# Shaping a nanobody against a RelE/StbE toxin

The target is a bacterial RelE/StbE-family mRNA interferase toxin: MQARWLRKALRNLEQAHDYIAKDDPEAAIRTALKIQVAVEQLVQFPLMGRVGRVKGTRELVIANTPYFVVYRLKDNTVEILRVLHTSRRYPD

The starting nanobody is: EVQLQASGGGLVQAGGSLRLSCAASRSISSMVLMGWYRQAPGKQRELVASIASDGEIYYPDSVKGRFAISRDNAENTVYLQMNSLKPEDTAVYYCNTIDKRLRAFWGQGTQVTVSS

Backbone model:
């Protein structure tokens, strides 16, 4: 089992980091690390997330952050589709 | 706080079958995820079957079509039916559960040895 980050998810992570880093660069790094650790957990426990709002996806809220990951299982891969703030409208 | 007891391992010839059982000390109906993992000497532990509380099941390609995970909530037991066993399936097999607080609990392993 391995993780694959789709381009939108990488962009989401980058945007989240840059948004936080404007006010608190250390918090931005800590948040990015928490998200990366959670994705590593999904490799071990691929069904850990809840059934997602979009059909065929699952969602995992990242502990101690206001973010969640949208992902799917494809072959032997956890595909990371989105990294979103919990206050953001989704899927719209 | 959840104790898991895995059993059913042993020695079997290639092409044979084994059924592993994982008995839980608490109700498995309250668990988010249950799974079977294996570790061969010198290798990292790998997932071989997973069943979520919503009923979704996952298998990696290496065992898909040969292994089947199931659970019996009344018996608090998770099973792994292993068919068409190959020497490459030789490993210590572990069961695992994830509770609603996303805490992981592991059972002791059971040895599966597949001879040619």
């Amino acid at each position: 089992m391995q993780a694959r980050w789709l381009r939108k998810a990488l962009r989401n992570l980058e945007q989240a980091h840059d948004y936080i880093a404007k006010d608190d660069p250390e918090a931005a790094i800590r948040t990015a690390l928490k998200i990366q650790v959670a994705v590593e957990q999904l490799v071990q426990f691929p069904l850990m997330g809840r059934v997602g709002r979009v059909k065929g996806t699952r969602e995992l809220v990242i502990a101690n952050t206001p973010y969640f990951v949208v992902y799917r299982l494809k072959d032997n891969t956890v595909e990371i589709l989105r990294v979103l703030h919990t206050s953001r409208r989704y899927p719209d | 706080e959840v104790q898991l007891q895995a059993s059913g391992g042993g020695l079997v010839q290639a092409g044979g079958s084994l059924r592993l059982s994982c008995a839980a000390s608490r109700s498995i109906s309250s668990m988010v995820l249950m799974g079977w993992y294996r570790q061969a000497p010198g290798k990292q532990r790998e997932l071989v079957a997973s069943i979520a509380s919503d009923g979704e099941i996952y298998y990696p390609d290496s065992v898909k079509g040969r292994f089947a995970i199931s659970r019996d909530n009344a018996e608090n037991t998770v099973y792994l039916q292993m068919n068409s066993l190959k020497p490459e399936d030789t490993a210590v097999y572990y069961c695992n559960t994830i509770d609603k607080r996303l805490r992981a609990f592991w059972g002791q392993g059971t040895q599966v040895t597949v001879s040619s």

The starting design covers a target loop carrying Phe45, Pro46, Leu47 and Met48, with target Arg58, Leu73, Asp75 and Asn76 nearby. Numbering is sequential along each chain, not by an antibody scheme, and residues are the binder's unless marked as the target's.

Every structure here is predicted, and every verdict on binding is computed from those structures rather than measured. Each trial modifies the parent sequence, the best design so far.

## Leu33→Ile and Asp54→Ile

Problem: Leu33 in CDR1 rests on target Phe45, Leu47 and Met48. Asp54 in CDR2 touches target Val51 and forms a salt bridge with target Arg58. What does isoleucine do at both?

Solution: Predicted binding is far weaker, with no reliable pose. Altered branching at 33 or the missing charge at 54 could be responsible.

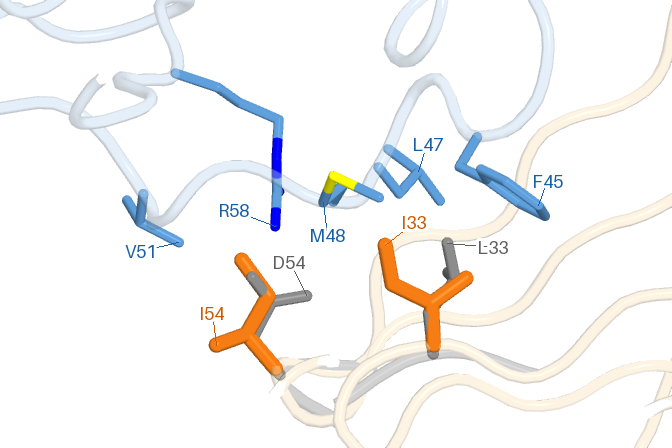
Leu33→Ile and Asp54→Ile overlaid on the parent's pose near target Phe45, Leu47, Met48 and Arg58, with old side chains gray, new ones orange and target residues blue. Throughout, dashed lines are the polar contacts of just the one model drawn; the description keeps to bonds found in a majority of the models.

## Leu33→Gly and Tyr58→Val

Problem: Leu33 covers the target loop. Tyr58 in CDR2 contacts target Met1, Leu47 and Leu73, and hydrogen-bonds to target Asn76 and the target Asp75 backbone. What if both shrink?

Solution: The variant is much less likely to bind, by the model, which cannot place it confidently. Both substitutions remove nonpolar surface, and valine lacks tyrosine's hydroxyl, so either may matter.

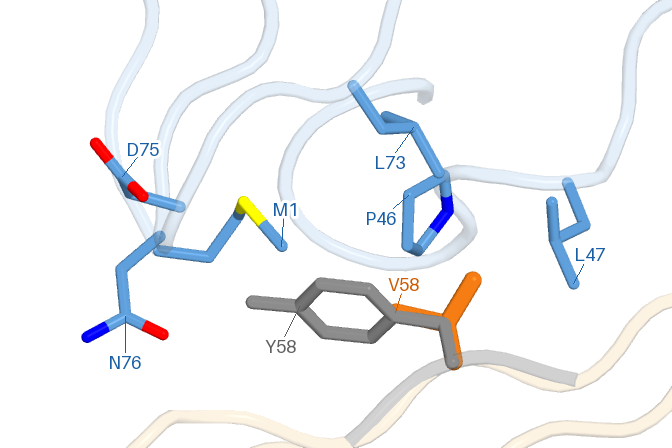
Tyr58→Val overlaid on the parent's pose near target Met1, Leu47, Leu73, Asp75 and Asn76.

## Ala52→Gly and Asn96→Asp

Problem: Ala52 in CDR2 touches target Leu47, and Asn96 in CDR3 touches target Phe45. How does this pair fare?

Solution: It underperforms badly in silico, and its position is uncertain. Glycine removes a contacting methyl, while aspartate may bury a charge against an aromatic ring.

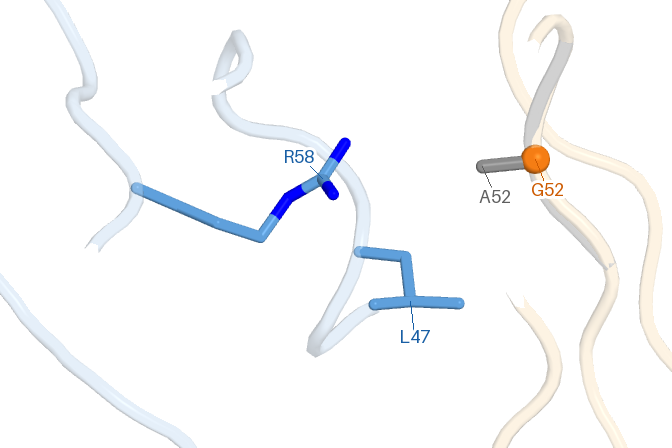
Ala52→Gly overlaid on the parent's pose near target Leu47 and Arg58.

## Glu56→Leu and Tyr58→Gln

Problem: Glu56 in CDR2 lies against target Leu47 and forms a salt bridge with target Arg58. Tyr58 supplies packing and hydrogen bonds. What follows from replacing both?

Solution: The pair is predicted to destabilize the complex severely. No dependable pose emerges, perhaps because a charge and a broad ring disappear together.

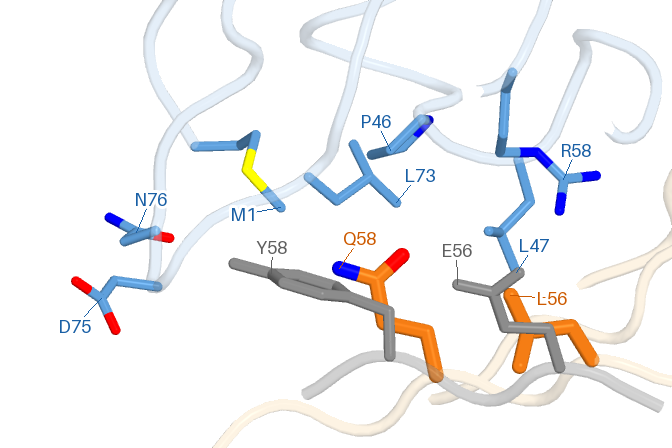
Glu56→Leu and Tyr58→Gln near target Leu47, Arg58, Leu73 and Asp75.

## Glu56→Ser

Problem: Glu56 contacts target Leu47 and Arg58. What does a short, neutral side chain do here?

Solution: Predicted binding is stronger, and Ser56 enters the parent sequence. It still touches target Leu47 and now hydrogen-bonds to target Arg58. The salt bridge appears dispensable, possibly because serine offers a polar contact with less flexibility to give up.

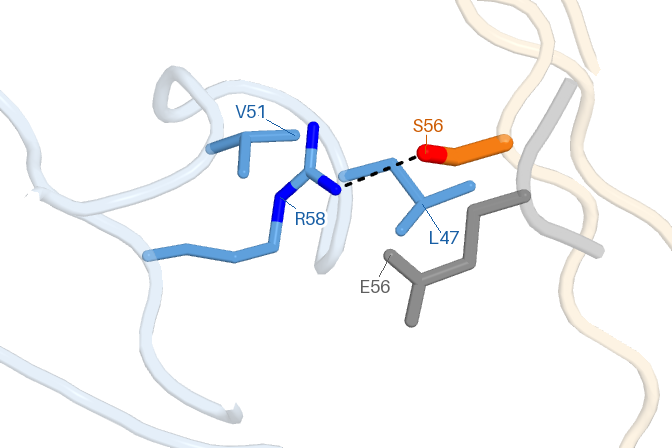
Glu56→Ser near target Leu47, Val51 and Arg58.

## Leu102→Arg

Problem: Leu102 in CDR3 leans on target Met48. How does a longer, charged residue compare?

Solution: The variant outperforms its parent in silico, and Arg102 is carried forward. It keeps target Met48, reaches target Leu60 and hydrogen-bonds to the target Val61 backbone, although Ala104 loses target Phe45. Arginine's stem probably does leucine's job while its tip finds a polar partner.

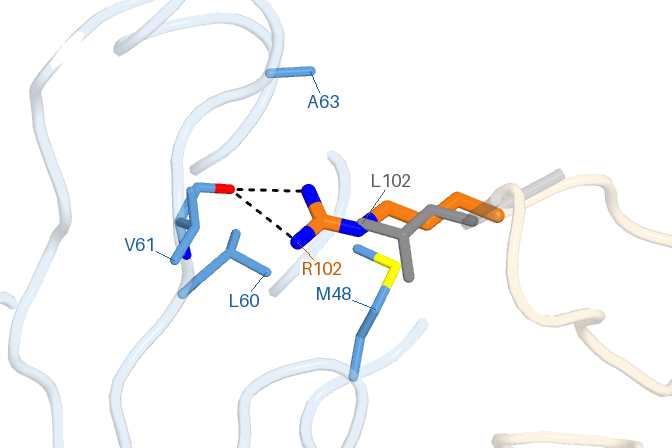
Leu102→Arg near target Met48, Leu60 and Val61.

## Ser50→Tyr

Problem: Ser50 in CDR2 only grazes target Leu47. What happens with a large ring there?

Solution: The design becomes far less likely to bind, by the model, and has no convincing pose. There may be too little room for tyrosine.

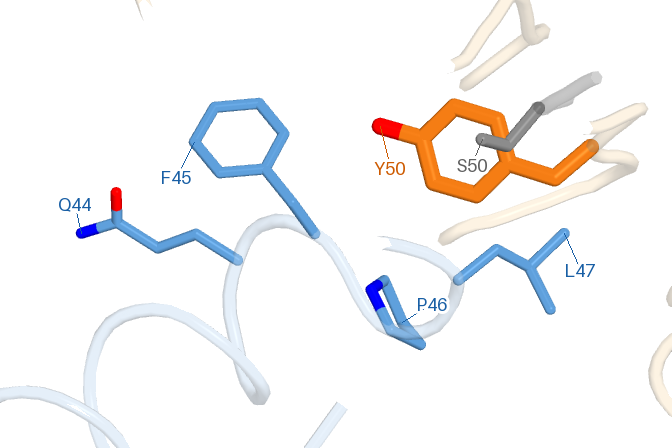
Ser50→Tyr near target Phe45, Pro46 and Leu47.

## Ser50→Asp and Ile57→Asp

Problem: Ser50 and Ile57 in CDR2 each brush target Leu47. What do two aspartates do?

Solution: Predicted binding is much weaker, and the placement is unreliable. Charges beside a nonpolar leucine plausibly shed water without compensation, though neither substitution is isolated.

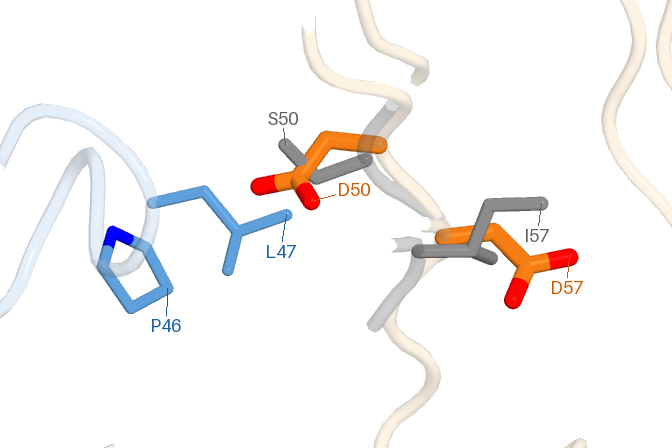
Ser50→Asp and Ile57→Asp overlaid on the parent's pose near target Pro46 and Leu47.

## Ser56→Met

Problem: Ser56 touches target Leu47 and hydrogen-bonds to target Arg58. How does flexible, nonpolar methionine compare?

Solution: It underperforms in silico. Met56 retains target Leu47 and Ala104 regains target Phe45, but the hydrogen bond goes, which may be the cost in this parent.

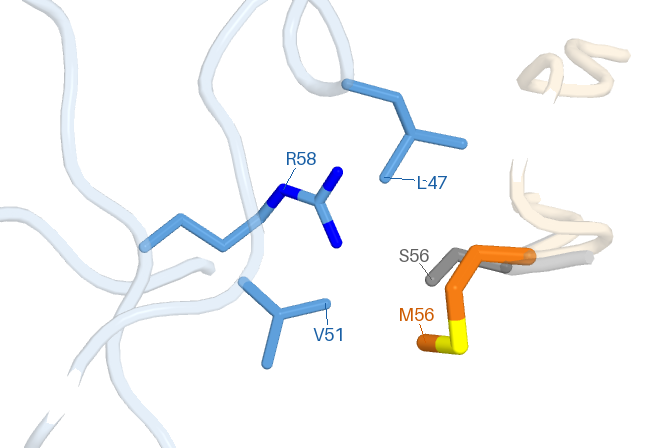
Ser56→Met near target Leu47, Val51 and Arg58.

## Ser56→Tyr

Problem: Ser56 bridges target Leu47 and Arg58. What if its hydroxyl sits at the end of a ring?

Solution: The substitution is predicted to destabilize the complex. Tyr56 contacts target Leu47 but forms no hydrogen bond to target Arg58, presumably because its hydroxyl lies elsewhere.

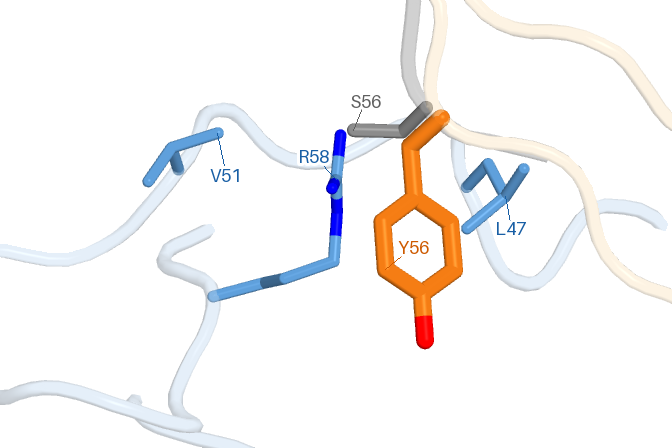
Ser56→Tyr near target Leu47, Val51 and Arg58.

## Ser56→Tyr and Tyr58→Gln

Problem: Ser56 has the same partners, while Tyr58 contacts target Met1, Leu47, Leu73 and Asn76. What if the tyrosine effectively moves from 58 to 56?

Solution: Predicted binding is far weaker, with no trustworthy pose. Tyr56 alone costs less, so the extra damage points to Gln58, which likely cannot reproduce the ring's packing.

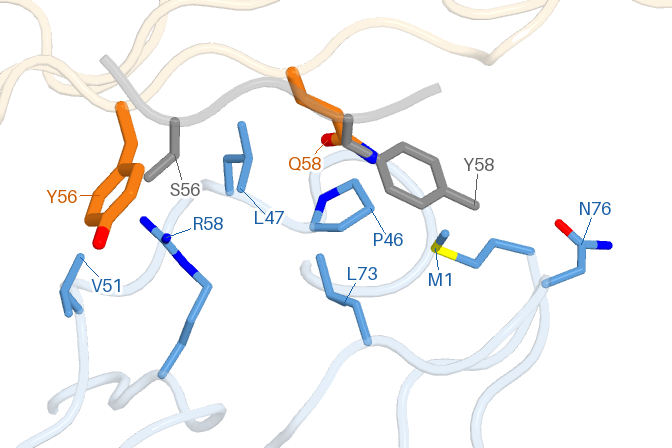
Ser56→Tyr and Tyr58→Gln near target Leu47, Arg58, Leu73 and Asn76.

## Leu33→Ser and Ile98→Leu

Problem: Leu33 covers target Phe45, Leu47 and Met48, and Ile98 in CDR3 touches target Phe45. How does the interface respond?

Solution: This design is more likely to bind, by the model, and becomes the parent sequence. Ser33 only skims target Phe45, while Leu98 contacts target Phe45 and Met48. Val32 gains target Met48, Ser50 settles on target Leu47, and Tyr37 packs against target Gln44; Tyr37 and Trp106 leave target Phe45. The interface seems to reseat, and neither substitution can be credited alone.

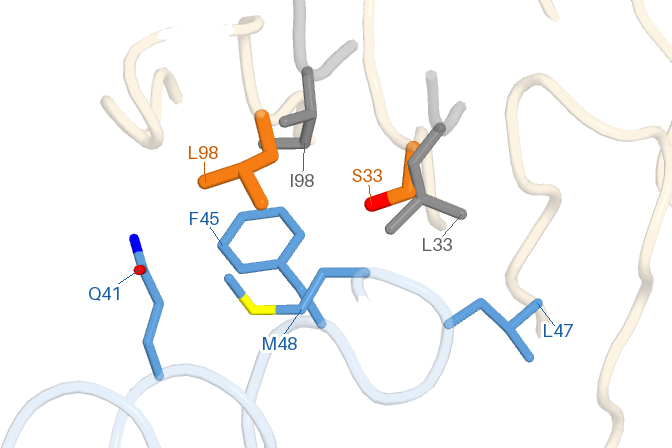
Leu33→Ser and Ile98→Leu near target Phe45, Leu47 and Met48.

## Ser56→Phe and Ala104→Gly

Problem: Ser56 contacts target Leu47 and Arg58, and Ala104 in CDR3 again rests on target Phe45. What comes of enlarging one and trimming the other?

Solution: The pair is predicted to stabilize the complex, and both substitutions are kept. Phe56 lies on target Leu47, and Gly104 scarcely touches target Phe45. New hydrogen bonds join Tyr37 to the target Val43 backbone, the Arg45 backbone to that of target Met1, and the binder's Leu47 backbone to target Asn76.

Ser56 and Asp54 no longer bond to target Arg58, Val32 leaves target Met48, and Tyr58 leaves target Met1. A shift toward framework contacts may explain the gain, but its source is not isolated.

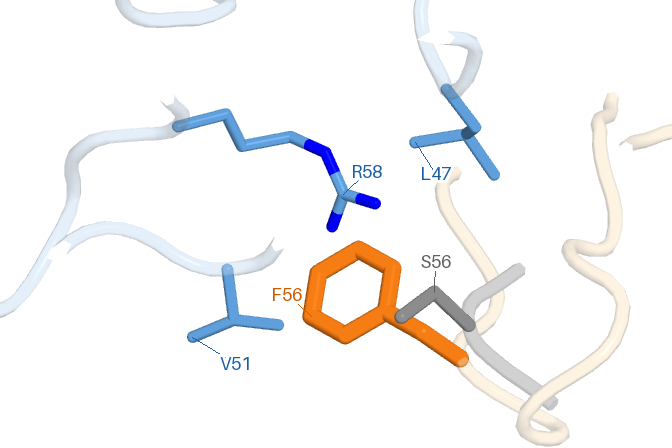
Ser56→Phe near target Leu47, Val51 and Arg58.

## Phe56→Glu and Tyr58→Asp

Problem: Phe56 touches target Leu47. Tyr58 rests on target Leu73 and Asp75, hydrogen-bonding to the latter's backbone. How do two acids fare?

Solution: They underperform by a wide margin in silico. Glu56 contacts target Val51, while Asp58 meets target Leu47 and Leu73 without the hydrogen bond. Asp61 replaces Pro60 against target Asp75. Charge beside the leucines is a plausible penalty.

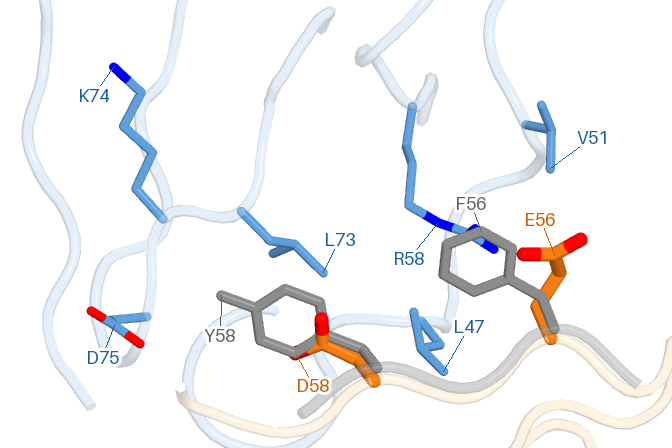
Phe56→Glu and Tyr58→Asp near target Leu47, Val51, Leu73 and Asp75.

## Ser33→Val and Asp54→Tyr

Problem: Ser33 lightly touches target Phe45 and Leu47, and Asp54 grazes target Val51. What does added bulk do?

Solution: The model finds binding far less likely and settles on no pose. Either residue might crowd the interface; the pair echoes the earlier one with a beta-branched residue at 33 and no acid at 54.

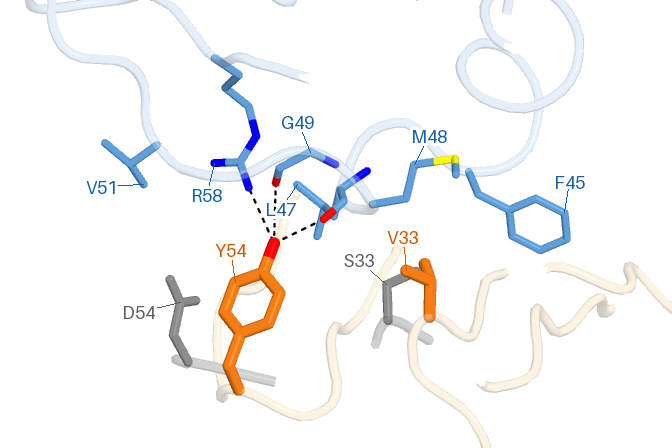
Ser33→Val and Asp54→Tyr near target Phe45, Leu47, Val51 and Arg58.

## Ser33→Gly

Problem: Ser33 makes only glancing contact with target Phe45 and Leu47. What if its side chain goes?

Solution: Predicted binding is much weaker. Gly33 has no consistent target contact, the binder's Leu47 loses target Pro46, and Tyr58 gains target Leu47. These changes hardly explain so large a drop; glycine may loosen the backbone.

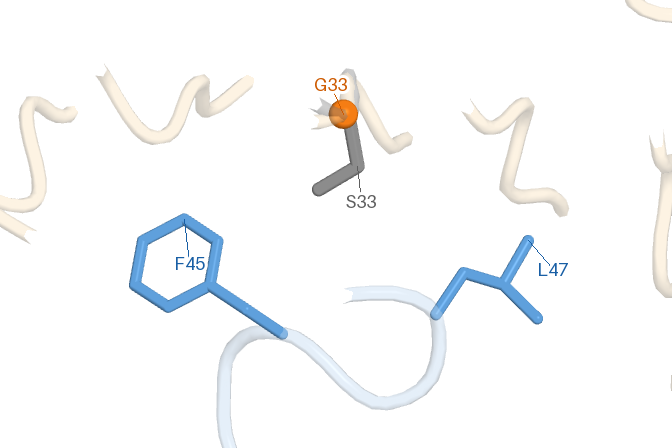
Ser33→Gly near target Phe45 and Leu47.

## Phe56→Glu

Problem: Phe56 rests on target Leu47. What does glutamate do on its own?

Solution: Predicted binding is about the same, and the parent sequence stands. Glu56 touches target Val51 while Tyr58 picks up target Leu47, perhaps compensating. This implicates Asp58 in the earlier acidic pair and suggests the ring at 56 is not essential.

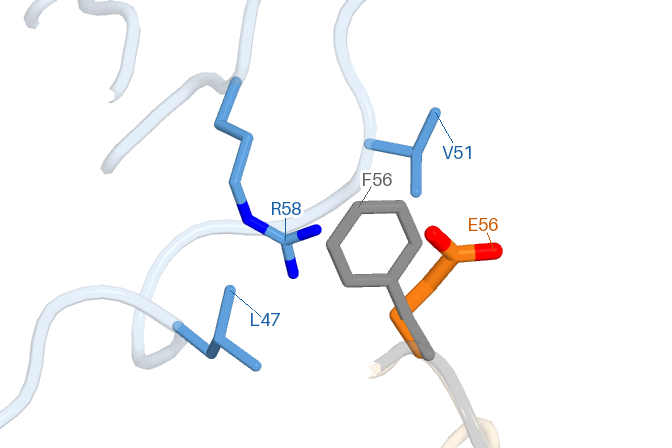
Phe56→Glu near target Leu47, Val51 and Arg58.

## What this target wants

The best design carries Leu33→Ser, Glu56→Phe, Ile98→Leu, Leu102→Arg and Ala104→Gly: EVQLQASGGGLVQAGGSLRLSCAASRSISSMVSMGWYRQAPGKQRELVASIASDGFIYYPDSVKGRFAISRDNAENTVYLQMNSLKPEDTAVYYCNTLDKRRRGFWGQGTQVTVSS

It far outperforms the start in silico, with a confidently predicted interface.

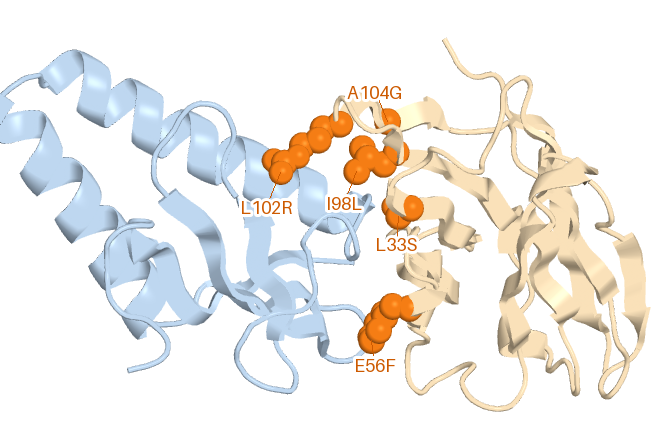
The final complex, with the target pale blue, the binder pale orange and side chains that differ from the start as orange spheres.

The predictions favor a close fit around the target's nonpolar loop: small Ser50 and Ala52 against target Leu47, and Asn96 and Leu98 against target Phe45. They favor tyrosine at 58, packing on target Leu73 and bonding to the target Asp75 backbone. At 102 they favor arginine, which both covers target Met48 and reaches the target Val61 backbone. Framework Tyr37, Arg45, Leu47 and Trp106 add hydrogen bonds, though no trial varies them.

Position 56 depends on context: serine leads in the earlier parent, while phenylalanine and glutamate are comparable later. Salt bridges to target Arg58 appear optional. Ser33 and Gly104 are supported alongside their partner substitutions.

The predictions disfavor glycine at 33, a bulky ring at 50, and glutamine or aspartate at 58. Paired trials also caution against beta-branching at 33, bulky uncharged residues at 54 and new acids beside target Phe45 or Leu47.